# Designing a minibinder against a Nocardia DUF397 protein

The target was a DUF397 domain-containing protein from Nocardia.

Target sequence: MIAPPLVWRTSSYSGNTGGNCVEVASDGAHVFIRDSKYRREPSNDPSAEPVITLTPDQWDNFVKVALNRSKGPTEPAIEIDPAAHVELRAAGGPTLRFTPQEWEAFTAGATGGEFDSEILAA

Starting minibinder sequence: SKEWLEKLIKDLSPEQRELIRRLAERLGPDDKDYQRLETMSNHSAKMRAKFVKNHKERLERRLKRLEQ

The two are predicted to dock like this:
């Protein structure tokens, strides 16, 4: 039996980032975050693609904090440079880095429910 | 005292402003749509306008139910 492939979703608000976006998927047990920019660089090794893996509870808290609906620590940690970029730092794992525009598209989509558990599992 | 509301609506059409204002008057801070609108107030003007446009019909249906 072959497990179904992950369906990676991007925000409908990402139209002007040149395809550079936060990508999110779920297999029902975990939520996965990756950066579309990794695959745009042909010298990158596909088997080494950084992916942040979260439990559902970690995802819920991360989104609430990302949307300023809660405060406190997250996994991944969110580090925001006031002038520029957002870094997502997974404990013992990879760091993903996004421009303010890429991050804003993600948070707008998340605000509208585009990354709710029901949508990700569908 | 709803500074987020004034920020959200300042670049919207008159029709959209009225819709959002009436919703904000009827929704409490624990409501999911209140929270979505409040969160959107912190996005760029382009993103705020796109969000309201995309959700307009659903928000109008909700307002009708709230005003019954």

None of these binders was made or tested in a lab, so every structure and binding effect is a prediction.

Trial 1. The first mutation changed the binder's histidine 55 to leucine. In the fourth helix, His55 had only grazed the target's Tyr13 and Gly112. The change was predicted to impair binding, and the starting design was kept. Leucine made no consistent contact with the target, and the binder's His43 stopped packing against target Thr107. A purely hydrophobic side chain may be a poor match for this edge of the interface.

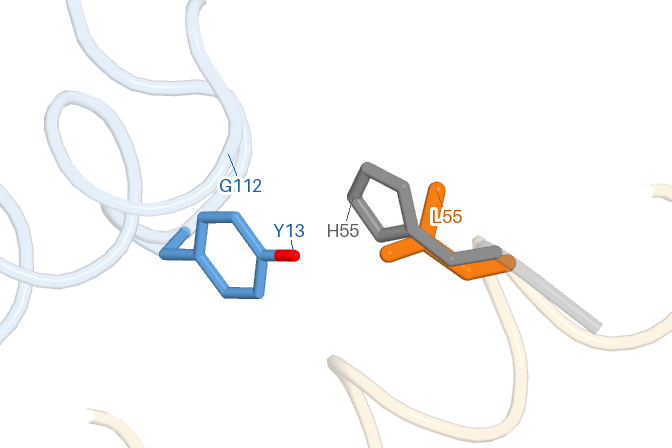
Histidine 55 to leucine, with the old side chain in gray, the new one in orange, and target residues Tyr13 and Gly112 in blue. Here and below, any dashes link polar atoms that lie close in one sampled model; a bond that most other predictions lack is treated as absent in the text.

Trial 2. In the binder's third helix, asparagine 42 was changed to methionine. The asparagine had made only glancing contact with Asn68, in a target loop. This variant ranked higher and became the best design so far. Met42 rested against Asn68, probably because its longer, flexible side chain could reach a surface that asparagine fell just short of.

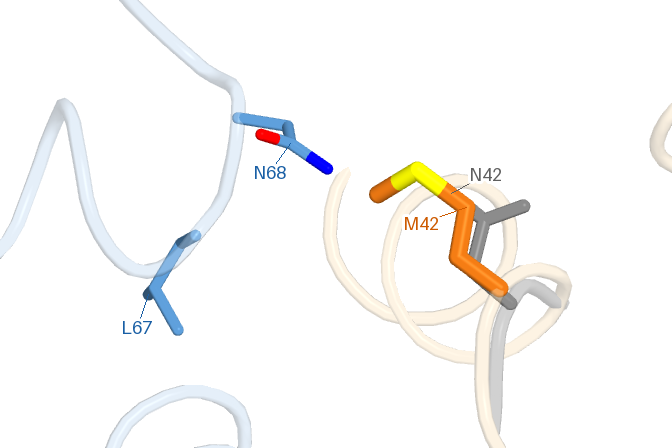
Asparagine 42 to methionine, beside target residues Leu67 and Asn68.

Trial 3. Next came serine 44 to phenylalanine, in the loop between the binder's third and fourth helices. Ser44 had hydrogen-bonded to the target's Glu104 through both its backbone and its side chain. The mutation was predicted to be strongly deleterious and was dropped. The variant could not be placed reliably on the target, so its contacts were unknown. Phenylalanine has no hydroxyl to offer a carboxylate, and its ring may also have been too bulky for so close an approach.

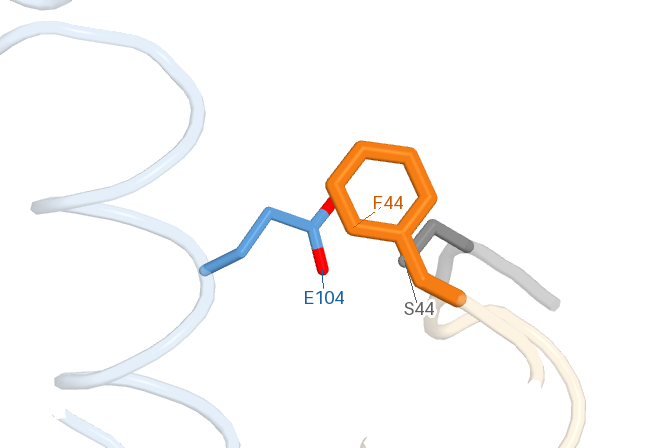
Serine 44 to phenylalanine, with the target's Glu104.

Trial 4. In the same binder loop, histidine 43 was changed to tyrosine. His43 had lain against Glu104, Thr107 and Ala108 on a target helix, hydrogen-bonding to Thr107 and the backbone of Ala108. The modelled interaction got much weaker, so histidine stayed. Tyrosine kept both hydrogen bonds but no longer packed against Thr107. Elsewhere, the binder's Thr39 and Met40 lost packing contacts and Ser44 lost its backbone hydrogen bond. A few contacts appeared, including a salt bridge from binder Arg36 to target Asp116, but the larger ring seems to have nudged the binder out of a better fit.

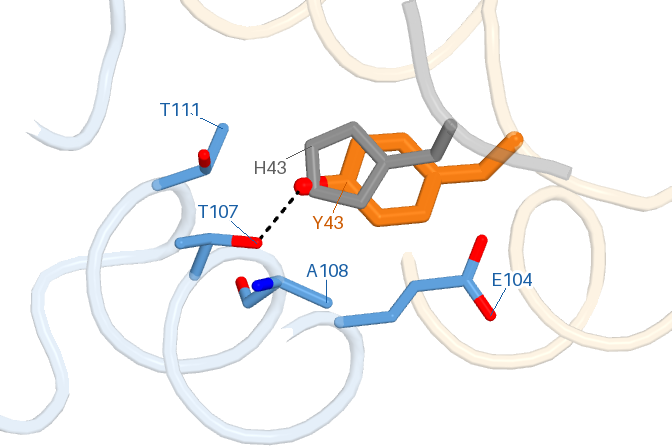
Histidine 43 to tyrosine, among target residues Glu104, Thr107, Ala108 and Thr111.

Trial 5. Serine 44 to glutamine put a longer polar side chain where the binder made its two hydrogen bonds to target Glu104. The variant ranked far lower than the best design so far and was set aside. Glutamine preserved both bonds and added packing against Glu104, and new polar contacts formed elsewhere. However, the binder's His43 lost its hydrogen bond to target Thr107, while its Thr39 and Met47 came away from target Leu67 and Ala108, respectively. Making room for the extra length probably disturbed these neighbors.

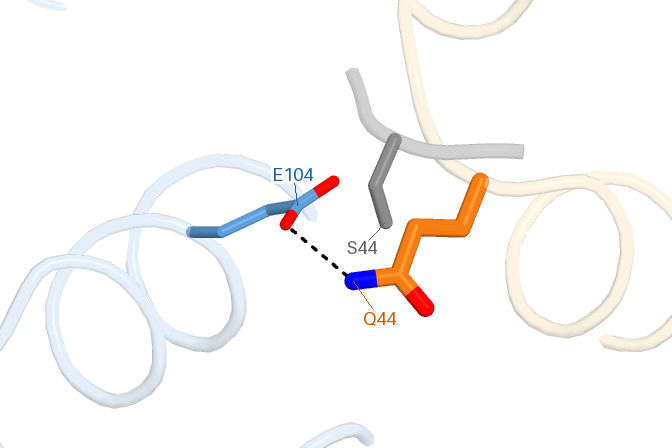
Serine 44 to glutamine, next to target residue Glu104.

Trial 6. On the binder's fourth helix, phenylalanine 51 was changed to tryptophan. The phenyl ring had sat against the target's Tyr13, Thr111 and Gly112. This mutation was predicted to boost binding, and it was carried forward alongside Met42. Tryptophan retained all three contacts, reached target Ala108 and hydrogen-bonded to its backbone. Further hydrogen bonds formed from binder Thr39 to the backbone of target Leu67, and from binder Asn54 to target Tyr13. The indole likely suited this site because it combines a broader aromatic surface with an NH that can donate to a backbone carbonyl.

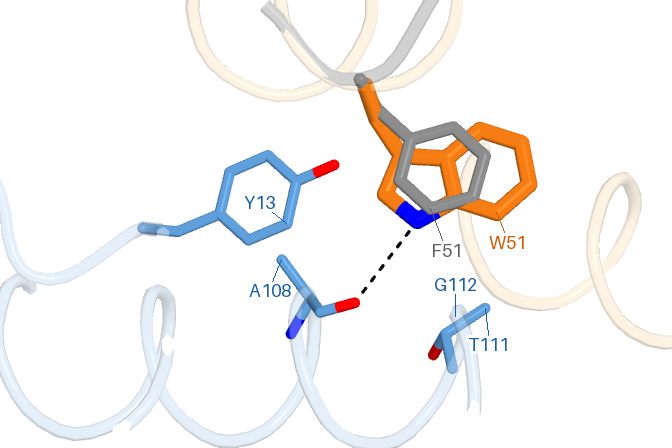
Phenylalanine 51 to tryptophan, with target residues Tyr13, Ala108, Thr111 and Gly112.

Trial 7. One helical turn along the binder, asparagine 54 was changed to lysine, replacing the residue that now hydrogen-bonded to target Tyr13. The effect was predicted to be neutral, and asparagine was retained. Lysine lay against Tyr13, hydrogen-bonded to target Ser12 and formed a salt bridge with target Glu114. The cost of ordering a flexible side chain and drawing charges away from water may have cancelled the value of these new contacts.

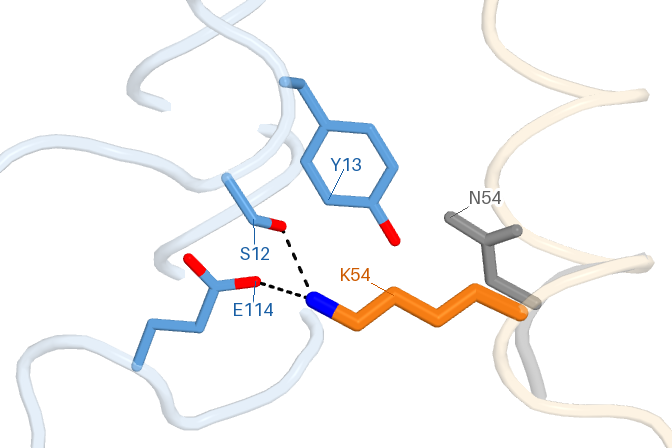
Asparagine 54 to lysine, near the target's Ser12, Tyr13 and Glu114.

Trial 8. The binder's histidine 55 was changed to asparagine. In the best design so far, His55 made a hydrogen bond to target Tyr13. The substitution was predicted to diminish binding and was not kept. Asparagine also bonded to Tyr13, but the neighboring binder residue Asn54 lost its own bond to that tyrosine. Together with the leucine result, this suggested that the position benefits from histidine's combination of polarity and ring shape.

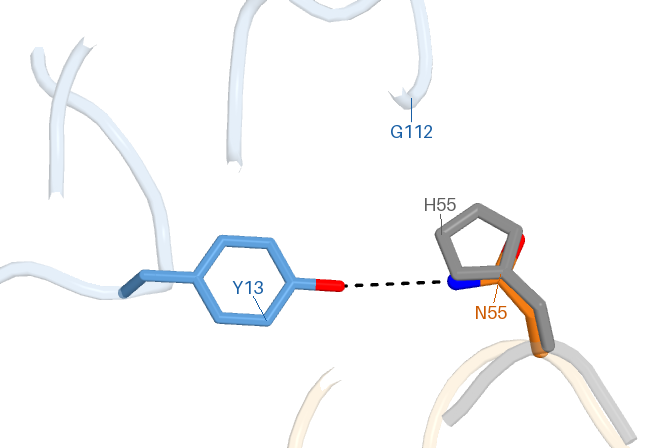
Histidine 55 to asparagine, alongside target residues Tyr13 and Gly112.

Trial 9. Methionine 47 to tryptophan altered a residue early in the binder's fourth helix that had nestled among the target's Tyr13, Glu104 and Ala108. The design ranked much lower, and methionine remained. No dependable bound arrangement emerged. A plausible explanation is that the rigid double ring could not fit a space to which slender, flexible methionine could adapt.

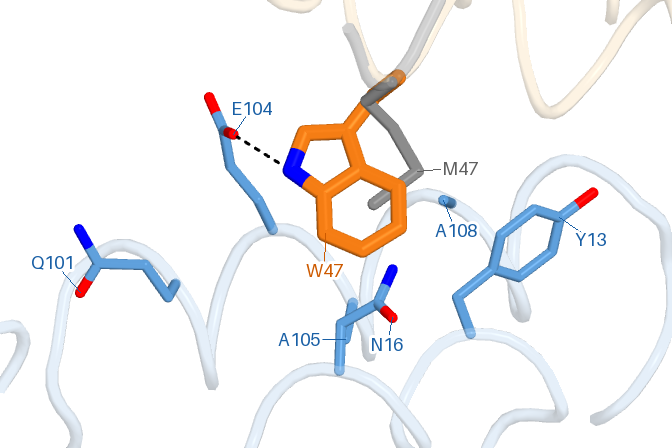
Methionine 47 to tryptophan, with target residues including Tyr13, Glu104, Ala105 and Ala108.

Trial 10. Back in the binder's loop, histidine 43 was changed to asparagine. The histidine had touched target Glu104, Thr107 and Ala108 and hydrogen-bonded to the last two. Binding was predicted to be severely impaired, so the mutation was discarded. Asparagine kept only the packing against Glu104 and made neither hydrogen bond. It was probably too short to span the site, whereas tyrosine had apparently been too large.

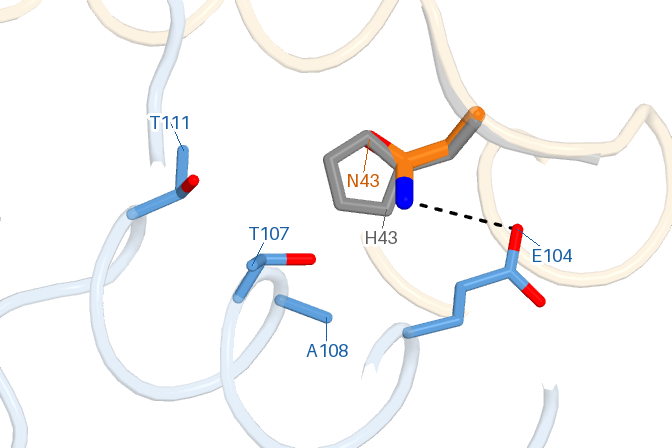
Histidine 43 to asparagine, shown with the target's Glu104, Thr107, Ala108 and Thr111.

Trial 11. In the binder's third helix, threonine 39 was changed to isoleucine. Thr39 had packed against target Leu67 and Thr111 and hydrogen-bonded to the Leu67 backbone. The modelled interaction stayed about as strong, and threonine was left in place. Isoleucine gave up the hydrogen bond, kept both packing contacts and added one with target Arg69. Both side chains branch at the beta carbon, so their shared shape may matter more than the hydroxyl, or the extra packing may have made up for its loss.

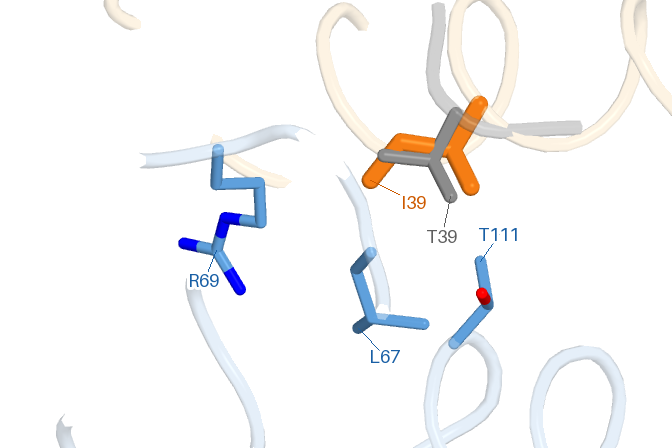
Threonine 39 to isoleucine, beside target residues Leu67, Arg69 and Thr111.

Trial 12. Methionine 47 to arginine placed a positive charge where the binder met target Tyr13, Glu104 and Ala108. This was predicted to be highly deleterious, and the best design so far stood. The variant had no well-defined position on the target. Although arginine might in principle pair with Glu104, its charged tip was probably hard to accommodate against the tyrosine ring and the alanine methyl group.

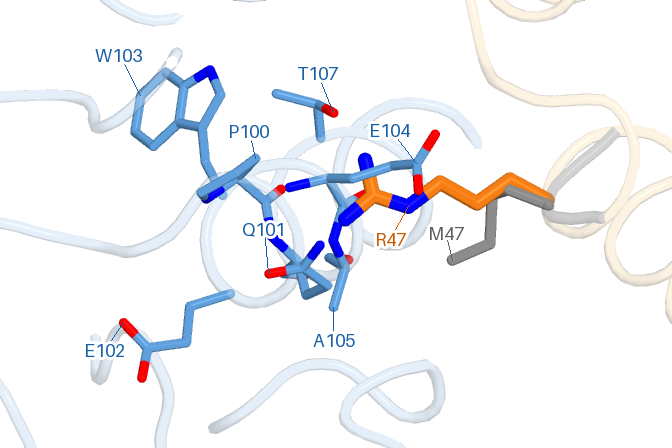
Methionine 47 to arginine, overlaid on the earlier design's pose, with target residues including Gln101, Trp103, Glu104 and Thr107.

Trial 13. Methionine 47 to glutamate put a negative charge at the same binder position, facing target Tyr13, Glu104 and Ala108. Predicted binding diminished sharply, so Met47 was again retained. The bound structure was too uncertain to show contacts. Glutamate may have been repelled by Glu104, but since both charges fared poorly, the simpler inference is that this site prefers a nonpolar side chain of about methionine's size.

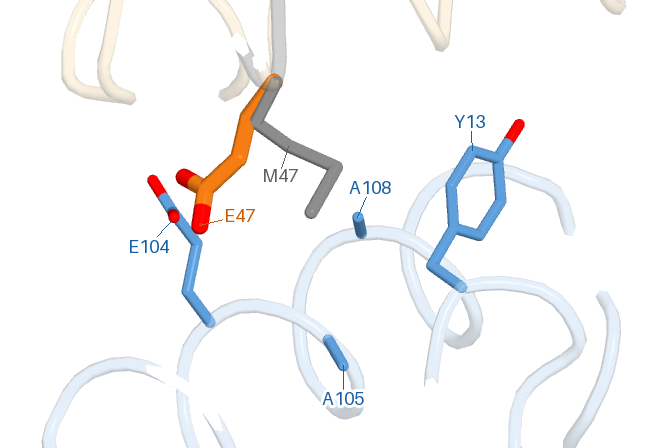
Methionine 47 to glutamate, overlaid on the earlier design's pose, with target residues Tyr13, Glu104, Ala105 and Ala108.

Trial 14. The binder's tryptophan 51 was changed to serine. Trp51 had covered target Tyr13, Ala108, Thr111 and Gly112 and bonded to the Ala108 backbone. The modelled interaction became far weaker, and tryptophan was kept. Serine only brushed Tyr13 and Ala108, and binder Met40 also lost its contact with Ala108. Across serine, phenylalanine and tryptophan, the results suggested that this position rewards a large aromatic surface.

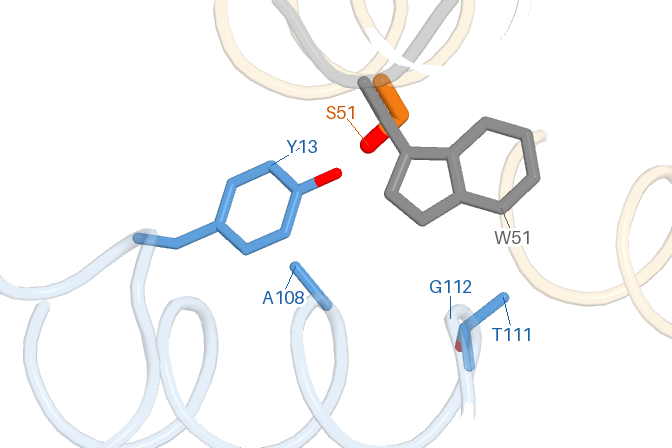
Tryptophan 51 to serine, among the target's Tyr13, Ala108, Thr111 and Gly112.

Trial 15. Serine 44 to glutamate replaced the binder loop residue that held target Glu104 with two hydrogen bonds. The variant ranked far lower and was not adopted. It yielded no trustworthy binding geometry. Repulsion between the two carboxylates could have contributed, but uncharged phenylalanine and glutamine had also done badly here. All three are larger than serine, which points to size as a likely common problem.

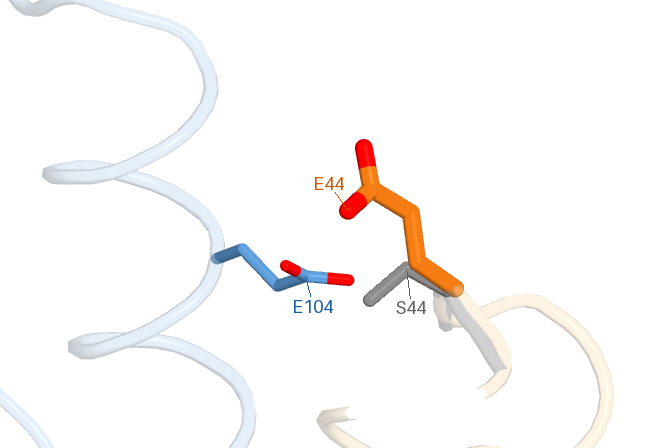
Serine 44 to glutamate, overlaid on the earlier design's pose, with target residue Glu104.

Trial 16. In the binder's third helix, arginine 36 was changed to histidine. Arg36 had leaned on target Thr111 and hydrogen-bonded to its backbone. The mutation was predicted to impair binding greatly, so arginine stayed. Histidine made the same two kinds of contact, leaving the drop unexplained by contacts alone. Arginine's reach or positive charge may have mattered.

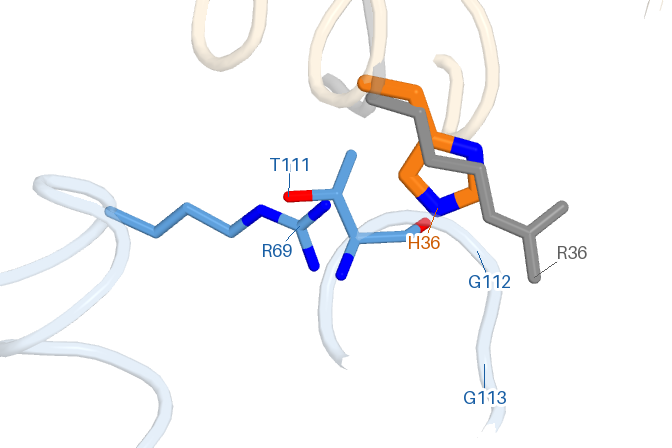
Arginine 36 to histidine, near target residues Arg69, Thr111, Gly112 and Gly113.

Trial 17. Threonine 39 to alanine shortened the binder side chain that sat against target Leu67 and Thr111 and bonded to the Leu67 backbone. The modelled interaction weakened drastically, and the mutation was rejected. How this variant would sit on the target could not be resolved. Because isoleucine had been tolerated without the hydrogen bond, the loss of side-chain bulk was the likelier cause.

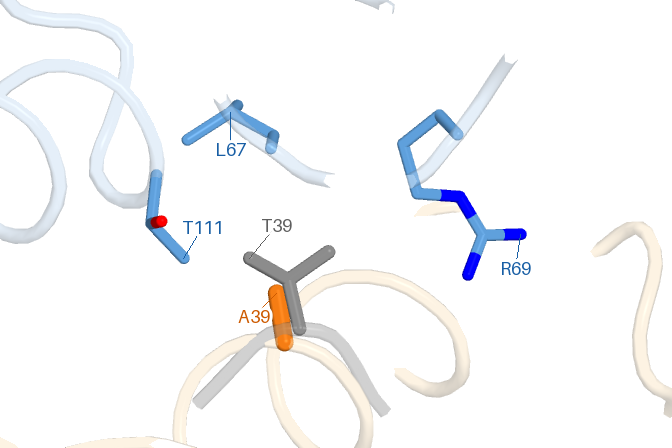
Threonine 39 to alanine, with the target's Leu67, Arg69 and Thr111.

The best design overall carried two mutations, asparagine 42 to methionine and phenylalanine 51 to tryptophan. It ranked far higher than the starting design, and its interface was predicted with confidence.

Final minibinder sequence: SKEWLEKLIKDLSPEQRELIRRLAERLGPDDKDYQRLETMSMHSAKMRAKWVKNHKERLERRLKRLEQ

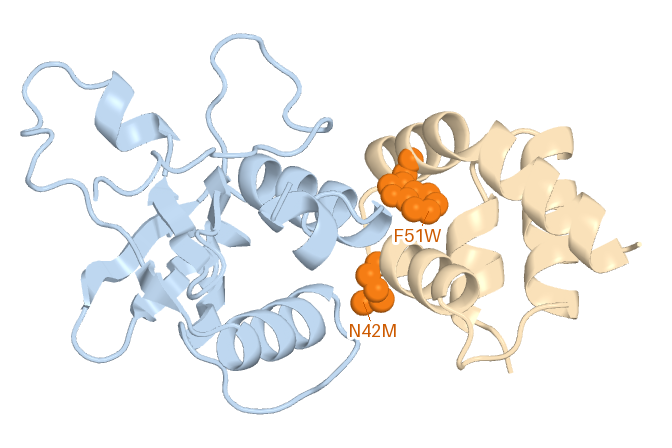
The whole final complex, with the target in pale blue, the binder in pale orange and the side chains that differ from the start as orange spheres.

For this target, the predictions favor a binder that fits closely along the helical stretch from Glu104 to Gly112 while also engaging the target's Tyr13 and Leu67. Binder positions 39, 47 and 51 supply much of the packing. Position 51 does best with tryptophan, which covers a broad patch and hydrogen-bonds to the backbone of target Ala108. Position 47 favors flexible, nonpolar methionine over a bulky ring or either charge. Position 39 accepts beta-branched threonine or isoleucine, while alanine appears too small.

The binder's polar contacts appear just as selective. In the loop, the predictions favor histidine at 43, seemingly the size needed to bond to target Thr107 and Ala108 without disturbing its neighbors, and a small serine at 44 to pair with target Glu104. They also favor arginine at 36 against target Thr111 and histidine at 55 beside target Tyr13. Position 54 is more forgiving, taking asparagine or lysine about equally well.

Methionine at binder position 42 was predicted to be beneficial, although its contact with target Asn68 was not among the main ones in the final complex, so the reason is uncertain. The binder's Met40 and Lys50 also touch the target but were never varied. Above all, the predictions argue against enlarging position 44, resizing 43, adding bulk or charge at 47, and shortening 36, 39 or 51. They also caution against trusting new contacts alone, since no variant that gained a salt bridge ranked higher.